The target is a DUF4873 domain-containing protein from Mycobacteriaceae (the stretch used may be one domain of it): MSDIYDGPATVHIGEYECTLRVRLAGHINPIDGRYHWQGTVFGELPGGVKPPQQITVTIGDNHAQARIVERPPQGGYSVAGVGAPPFALGTVA
The starting binder is a 94-residue minibinder made of three helices: SRRADALRLAKNAKAMIYDIYFDYLDEPKEQEEIMRRFFNFLFKYLSKRELKEVLRAVRKALEDLEDLAEEDPKSRRFYNLLKKYEKKVKRAIH

Modelled complex:
């Protein structure tokens, strides 16, 4: 089971920041026992984006490091991160 | 189920490869161990057809990391580790 966030986020890339819609989900990964989260940033980011590209995703007061994994042909950006996500987790035991 | 987890990991294999790269770049022993666990898990639960998807993801990750591997010794070490697993996946498919 994963938690899902679909809503606005601020993406920091280089010296730029953009507010874009994201759809993110996460789960405890059985390989390393850590929380992994991934999803899509919708819209356009400034400059040339080259995977793997480090970014910061901010939702509310929560900041999380992530990376751009790829640019899918349908548009947007596939992103991923490890550890505390930028979105609120539900009650997780 | 373990197989459902393996299928999810396979569909997101490039993301997992980059998670291992970035989070363990300064911890080479842990990086190798997590990479080994990841691929052994996939080998255990995936069919040859499903491993072909993993191979494509591995090859795309190698392509993306090529320039970093030329510039940085830690990235080159990871690139070579990933090349080792590309070969292992190829063997598992045949």
């Amino acid at each position: 089971m994963s938690d899902i966030y679909d809503g606005p986020a601020t993406v920091h890339i280089g010296e730029y920041e953009c507010t874009l819609r994201v759809r993110l989900a996460g789960h405890i990964n059985p390989i390393d026992g850590r929380y992994h989260w991934q999803g899509t940033v919708f819209g356009e980011l400034p400059g040339g984006v080259k995977p793997p590209q480090q970014i910061t995703v901010t939702i509310g007061d929560n900041h999380a490091q992530a990376r751009i994994v790829e640019r899918p042909p349908q548009g947007g950006y596939s992103v991923a991160g490890v550890g505390a996500p930028p979105f609120a987790l539900g009650t997780v035991a | 189920s373990r197989r459902a987890d393996a299928l999810r990991l396979a569909k997101n294999a490039k993301a997992m490869i980059y998670d291992i790269y970035f989070d363990y770049l300064d911890e080479p022993k842990e990086q190798e161990e997590i990479m080994r666990r990841f691929f052994n898990f996939l080998f255990k639960y995936l069919s040859k057809r499903e491993l072909k998807e993993v191979l494509r993801a591995v090859r795309k990750a190698l392509e993306d990391l090529e320039d970093l591997a030329e510039e940085d010794p830690k990235s080159r070490r990871f690139y070579n580790l990933l090349k080792k697993y590309e070969k292992k996946v190829k063997r598992a498919i045949h």

The site on the target is a patch of β-strands with loops beside it. The strands contribute H27, N29, R34, H36, Q38, Q54, the run R67, I68, V69 and E70, and then A80, G81 and V82. The loops contribute P30, I31, D32, K50, P51 and P52. So a binder meets three kinds of surface here: greasy loop residues (I31 and the prolines), a basic area around R34 and R67, and a few polar or acidic spots such as H36, D32 and E70. Helix 1 of the binder runs across much of this site, helix 2 faces the I31 loop, and helix 3 sits by P51 and P52.

All the structures here are computed, and every shift in binding is a model's prediction, not a lab result. Each variant is compared with the running best, which at the outset is the starting design.

The first variant is R37→V. R37 is on helix 2 of the binder, where its long, charged side chain lies along the target's I31. The modelled interface holds level, so the starting design remains the running best. V37 also rests against I31, while two contacts from helix 1 drop out: M16 with N29, and D23 with V82. Probably a small greasy residue can stand in for the arginine's contact with a greasy partner.

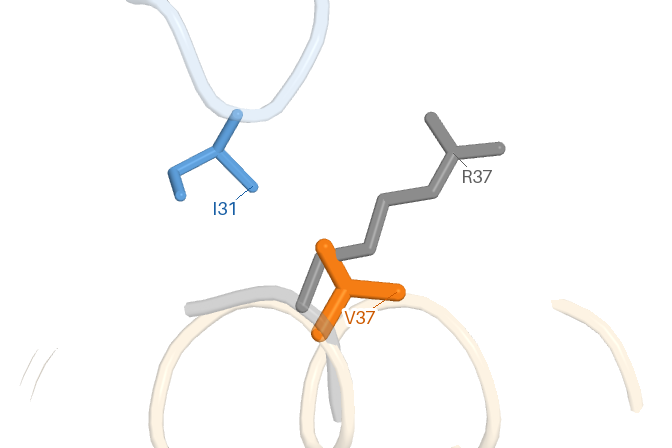
R37→V in close-up with the target's I31; the old side chain is gray, the new one orange and the target blue. Here and below, any dashes link polar atoms that lie close in one sampled model; the discussion ignores those that don't recur across predictions.

Next comes Y18→W. Y18 sits on helix 1 of the binder, with its ring against P52 and V69 of the target. With tryptophan there, the modelled interface deteriorates, and the mutation is dropped. The odd part is that W18 touches more: it keeps P52 and V69, adds R67, and hydrogen-bonds to the backbone of V69. But A15 loses V69 and L65 loses P52, so the larger ring may be crowding its neighbors.

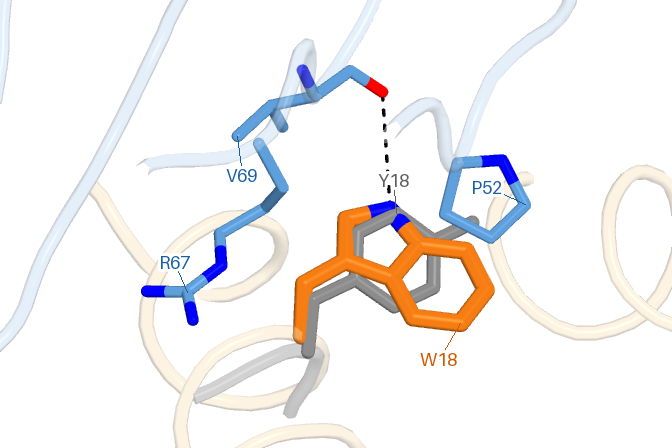
Y18→W in close-up, with P52, R67 and V69 of the target.

F38→D goes to helix 2, where F38 of the binder presses its ring onto I31. The modelled interface deteriorates here as well, and the starting design stays in place. D38 has almost no contact with I31, and M16 lets go of both I31 and N29. Some contacts appear elsewhere, including a salt bridge from the binder's D67 to the target's K50, but they don't make up for it. The likely reason is simple: a charged carboxylate is a poor partner for isoleucine.

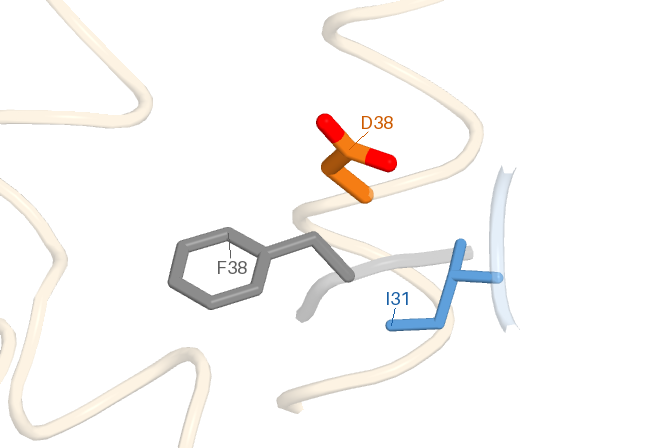
F38→D in close-up, with the target's I31.

Back at position 37, the variant is R37→K, which keeps the positive charge that sits by I31 but changes the group carrying it. There is no real change in the modelled interface, and the running best is the same as before. K37 only grazes I31, and D23 loses its contact with V82. It seems the arginine's contact with I31 can be weakened at little predicted cost, at least when the replacement is also polar and at ease in water.

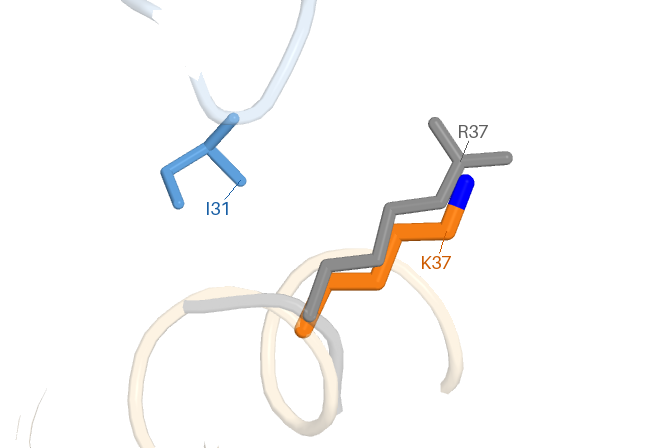
R37→K in close-up, with the target's I31.

F22→N changes a helix 1 residue whose ring lies among P52, Q54 and R67 of the target. The modelled interface comes out about even, and the mutation isn't carried forward. That is surprising, because N22 has no lasting contact with the target at all, and D23 also loses V82. The one gain is a salt bridge between the binder's D67 and K50, which may offset part of the loss, but the contacts don't really explain why so much can go at so little predicted cost.

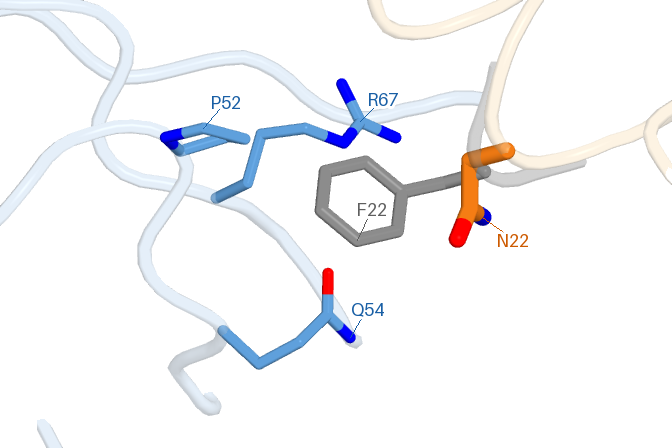
F22→N in close-up, with P52, Q54 and R67 of the target.

L9→M is also on helix 1, where L9 of the binder sits against I31. The modelled interface is essentially unchanged, so L9 stays. M9 touches I31 and reaches P30 too, while D23 gives up V82. Both side chains are greasy and similar in size, which probably explains why the swap matters so little.

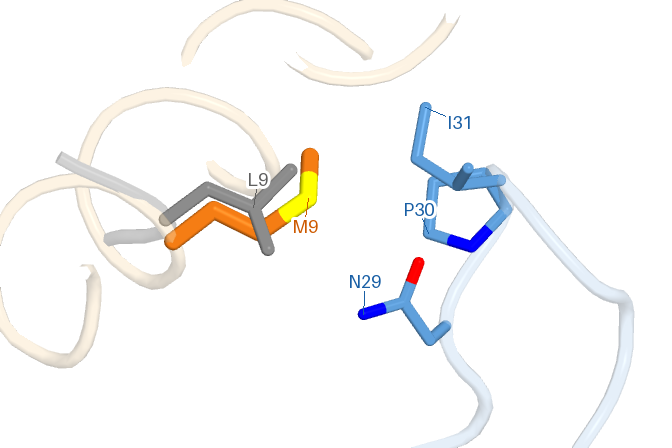
L9→M in close-up, with N29, P30 and I31 of the target.

Position 37 again, this time R37→L, which puts a mid-sized greasy side chain where the arginine lies along I31. The modelled interface deteriorates, and the starting design is kept. L37 hardly meets I31. Lysine loses that contact too without a predicted penalty, so the lost contact can't be the whole story. A plausible reading is that leucine, unlike lysine, is left as a greasy group with little to cover it.

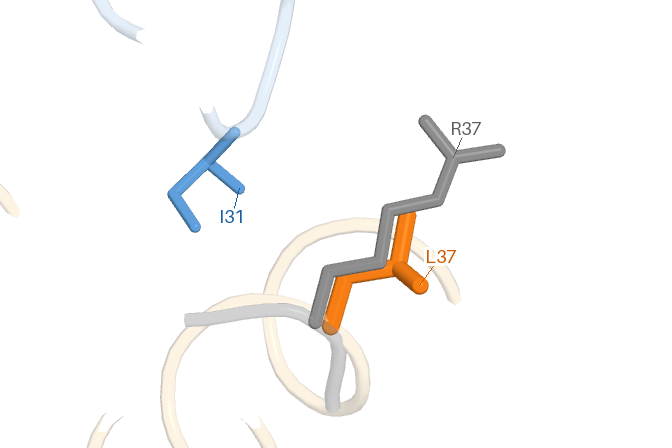
R37→L in close-up, with the target's I31.

R37→W puts the largest aromatic side chain at that same spot beside I31. The modelled interface deteriorates sharply, and the variant is set aside. W37 makes only glancing contact with I31, and D23 loses V82. This fits the leucine result: a bulky greasy group that finds no real partner on the target is probably a burden, and more so as it gets bigger.

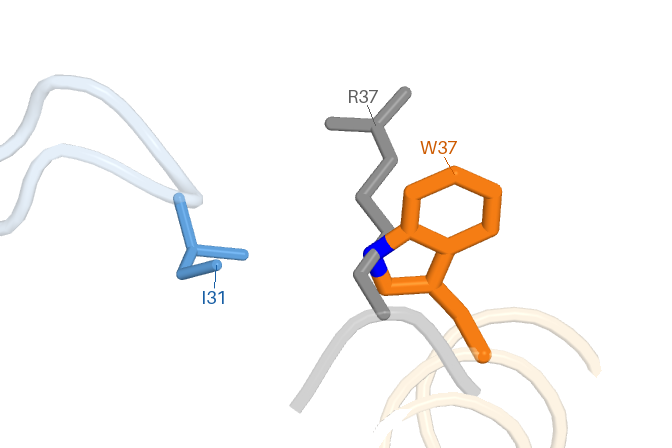
R37→W in close-up, with the target's I31.

F41→I is one helical turn beyond F38 on helix 2. F41 is another binder phenylalanine with its ring on I31. For the modelled interface this is a large deterioration, and F41 stays. Yet I41 still sits against I31, and D67 even gains a salt bridge to K50. The contact list therefore doesn't account for the size of the drop. The loss of the broad aromatic ring is the obvious suspect, but only a suspect.

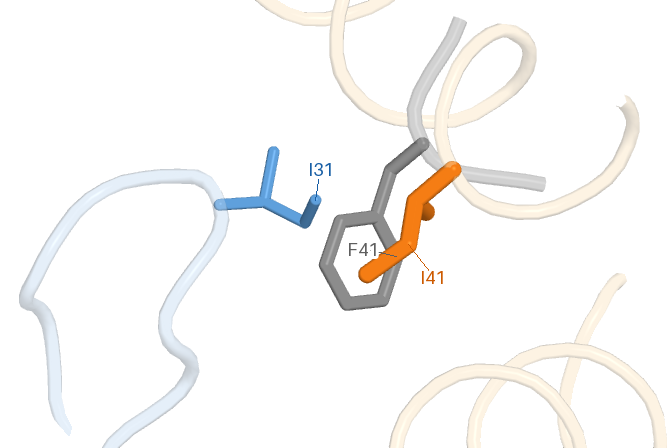
F41→I in close-up, with the target's I31.

K11→R swaps one positive charge for another on helix 1, at a binder position with no steady contact to the target. The modelled interface stays where it was, as does the running best. R11 has no steady contact either. With the charge kept and no partner within reach, there is little reason to expect a difference.

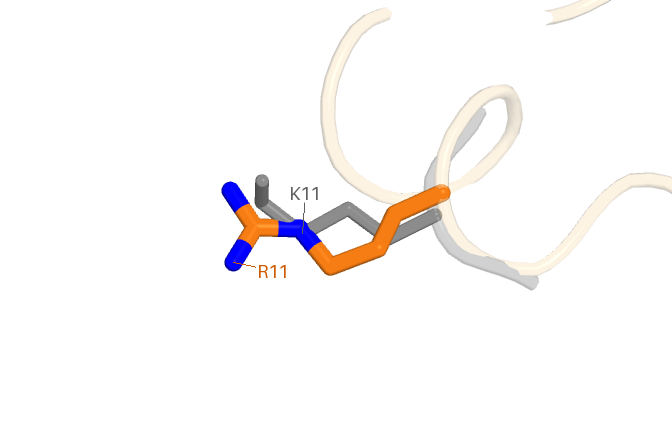
K11→R in close-up, where no target residue is close enough to be drawn.

Y18→R returns to the tyrosine that rests on P52 and V69, and puts a long, positively charged side chain in its place. The modelled interface deteriorates badly, and Y18 stays. The model doesn't settle on a trustworthy placement for this variant, so there are no new contacts worth reading. One likely factor is that arginine gives up the aromatic ring facing P52 and V69 and adds positive charge near the target's R67.

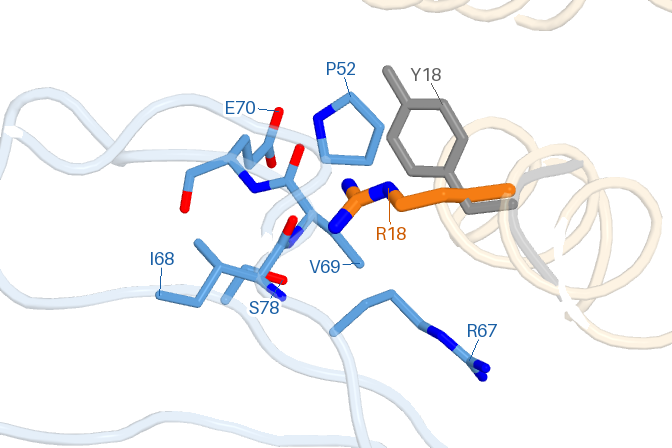
Y18→R in close-up, with the variant laid onto the earlier design's pose and P52, R67, I68, V69, E70 and S78 of the target drawn.

L9→V trims the helix 1 leucine that sits on I31. The modelled interface neither gains nor loses anything clear, and the mutation goes no further. V9 keeps I31, and F41 picks up P30, while M16 loses N29 and D23 loses V82. Like the methionine before it, valine is greasy, and that seems to be enough for this spot.

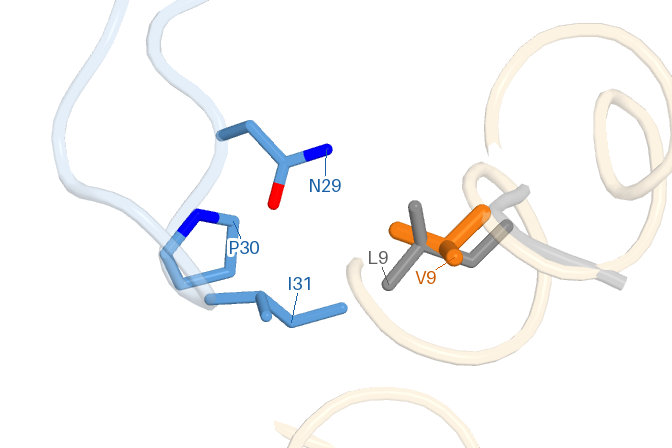
L9→V in close-up, with N29, P30 and I31 of the target.

L65→W moves to helix 3, where L65 of the binder rests on P52. The modelled interface is on a par with the running best, which is unchanged. W65 also rests on P52, and Y24 gains a hydrogen bond to D32, while A15 loses V69. Proline pairs well with either a greasy or an aromatic side chain, so the extra size probably buys little here.

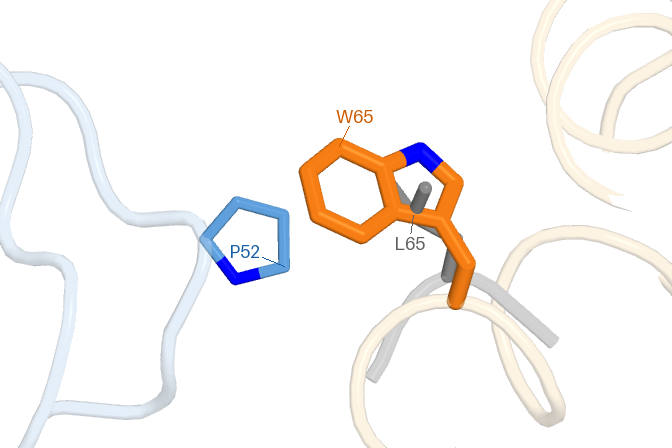
L65→W in close-up, with the target's P52.

D19→E lengthens an acidic side chain on helix 1. D19 of the binder has a salt bridge with R67, a hydrogen bond to H36, and contact with H36 and V82. The modelled interface shows no clear shift, and D19 is retained. E19 keeps R67 and V82 but loses H36. Nearby, K14 drops its salt bridge with E70, and M16 drops N29 and H36. Keeping the negative charge opposite R67 is perhaps what limits the damage.

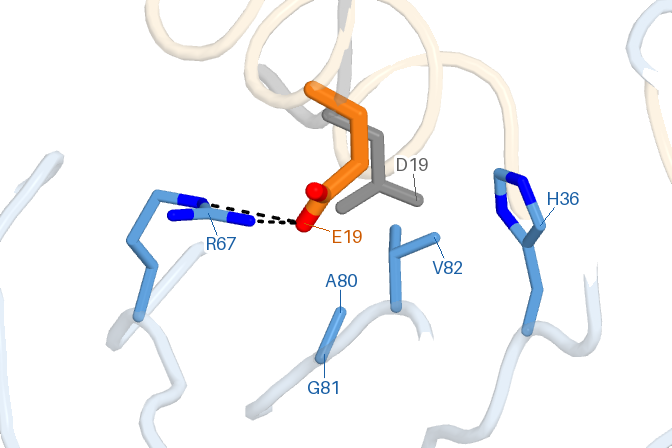
D19→E in close-up, with H36, R67, A80, G81 and V82 of the target.

R8→F is near the start of helix 1, where R8 of the binder just brushes H27. The modelled interface improves, and F8 is carried forward, making this variant the new running best. F8 settles firmly against H27. Y24 also gains a hydrogen bond to D32, and D67 a salt bridge to K50. An aromatic ring is a natural neighbor for histidine, whereas arginine beside it offers little, so the new F8–H27 contact is the likeliest source of the gain.

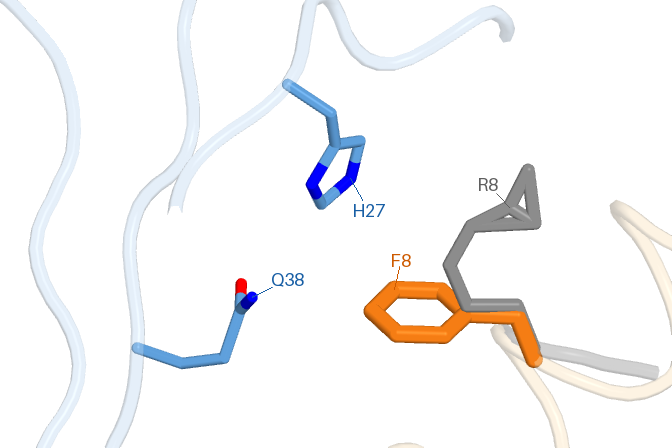
R8→F in close-up, with H27 and Q38 of the target.

D23→E is built on the variant with F8. In that design, D23 on helix 1 has a salt bridge with R67 and touches V82. The modelled interface improves again, and E23 joins F8 in the running best. E23 keeps R67 and V82 and adds a salt bridge to R34, although Y24 and I34 both lose D32. The longer acid probably serves two arginines better than the shorter one does.

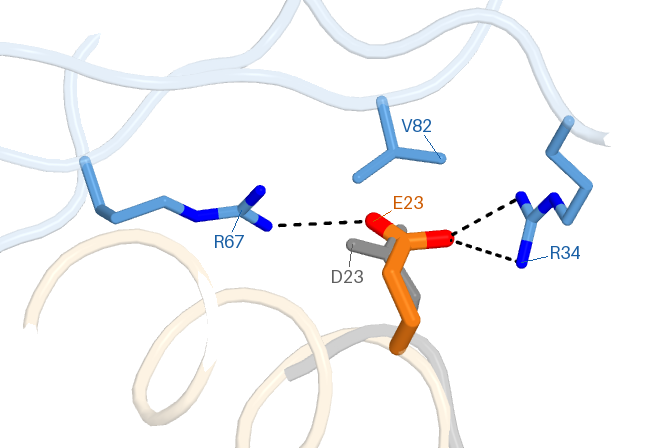
D23→E in close-up, with R34, R67 and V82 of the target.

I34→V is made on the design with both F8 and E23. I34 is on helix 2 and skims I31 and D32 of the target. The modelled interface is as good as before but no better, so I34 stays. V34 skims the same two residues. Removing a little greasy bulk from a side chain that was hardly engaged would be expected to do very little.

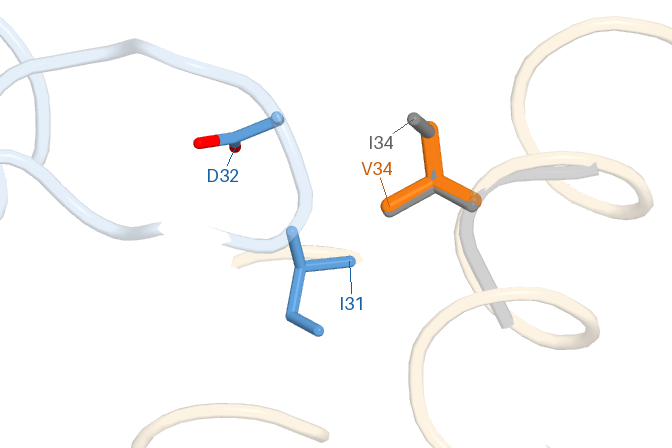
I34→V in close-up, with I31 and D32 of the target.

The overall best is therefore the starting design plus R8→F + D23→E, and its modelled interface is far better than the one it started from: SRRADALFLAKNAKAMIYDIYFEYLDEPKEQEEIMRRFFNFLFKYLSKRELKEVLRAVRKALEDLEDLAEEDPKSRRFYNLLKKYEKKVKRAIH

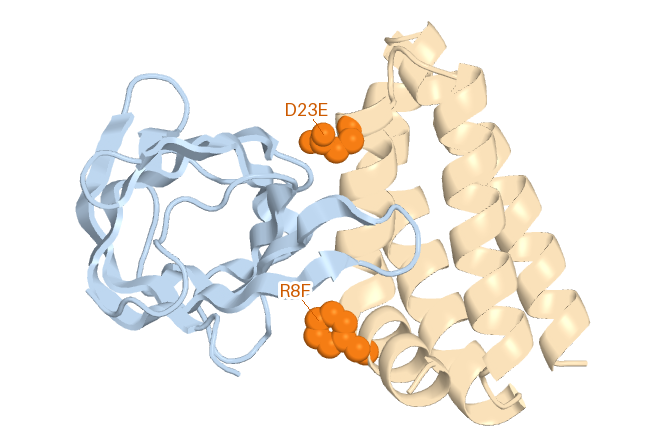
The whole final complex, with the target in pale blue, the binder in pale orange, and the side chains that differ from the start shown as orange spheres.

So what does this target want from a binder? In these predictions, helix 1 carries most of the interface. Near H27 they favor an aromatic side chain, with F8 as the one example tried. Facing R34 and R67 they favor acids: glutamate at 23 beats aspartate, while at 19 either acid does about equally well, so a longer acid isn't a general rule. Y18, against P52 and V69, looks hard to replace. Tryptophan is predicted to be worse and arginine much worse, so both extra bulk and positive charge look risky there.

The I31 loop favors greasy contacts, and the aromatic rings of F38 and F41 are the ones to protect. A charge at 38 hurts the prediction, and even isoleucine at 41 hurts it a lot. Position 9 is more relaxed, with leucine, methionine and valine all doing about as well. Position 37 accepts arginine, lysine or valine, but leucine and especially tryptophan are best avoided. By P52, leucine and tryptophan are about equal at 65.

Touching the target isn't the same as mattering, though. F22 has several contacts, yet asparagine costs little there, while I41 keeps its contact and the prediction still falls sharply. K14, M16 and L68 also touch the target in the final model, but they were never varied, so how much they matter remains open.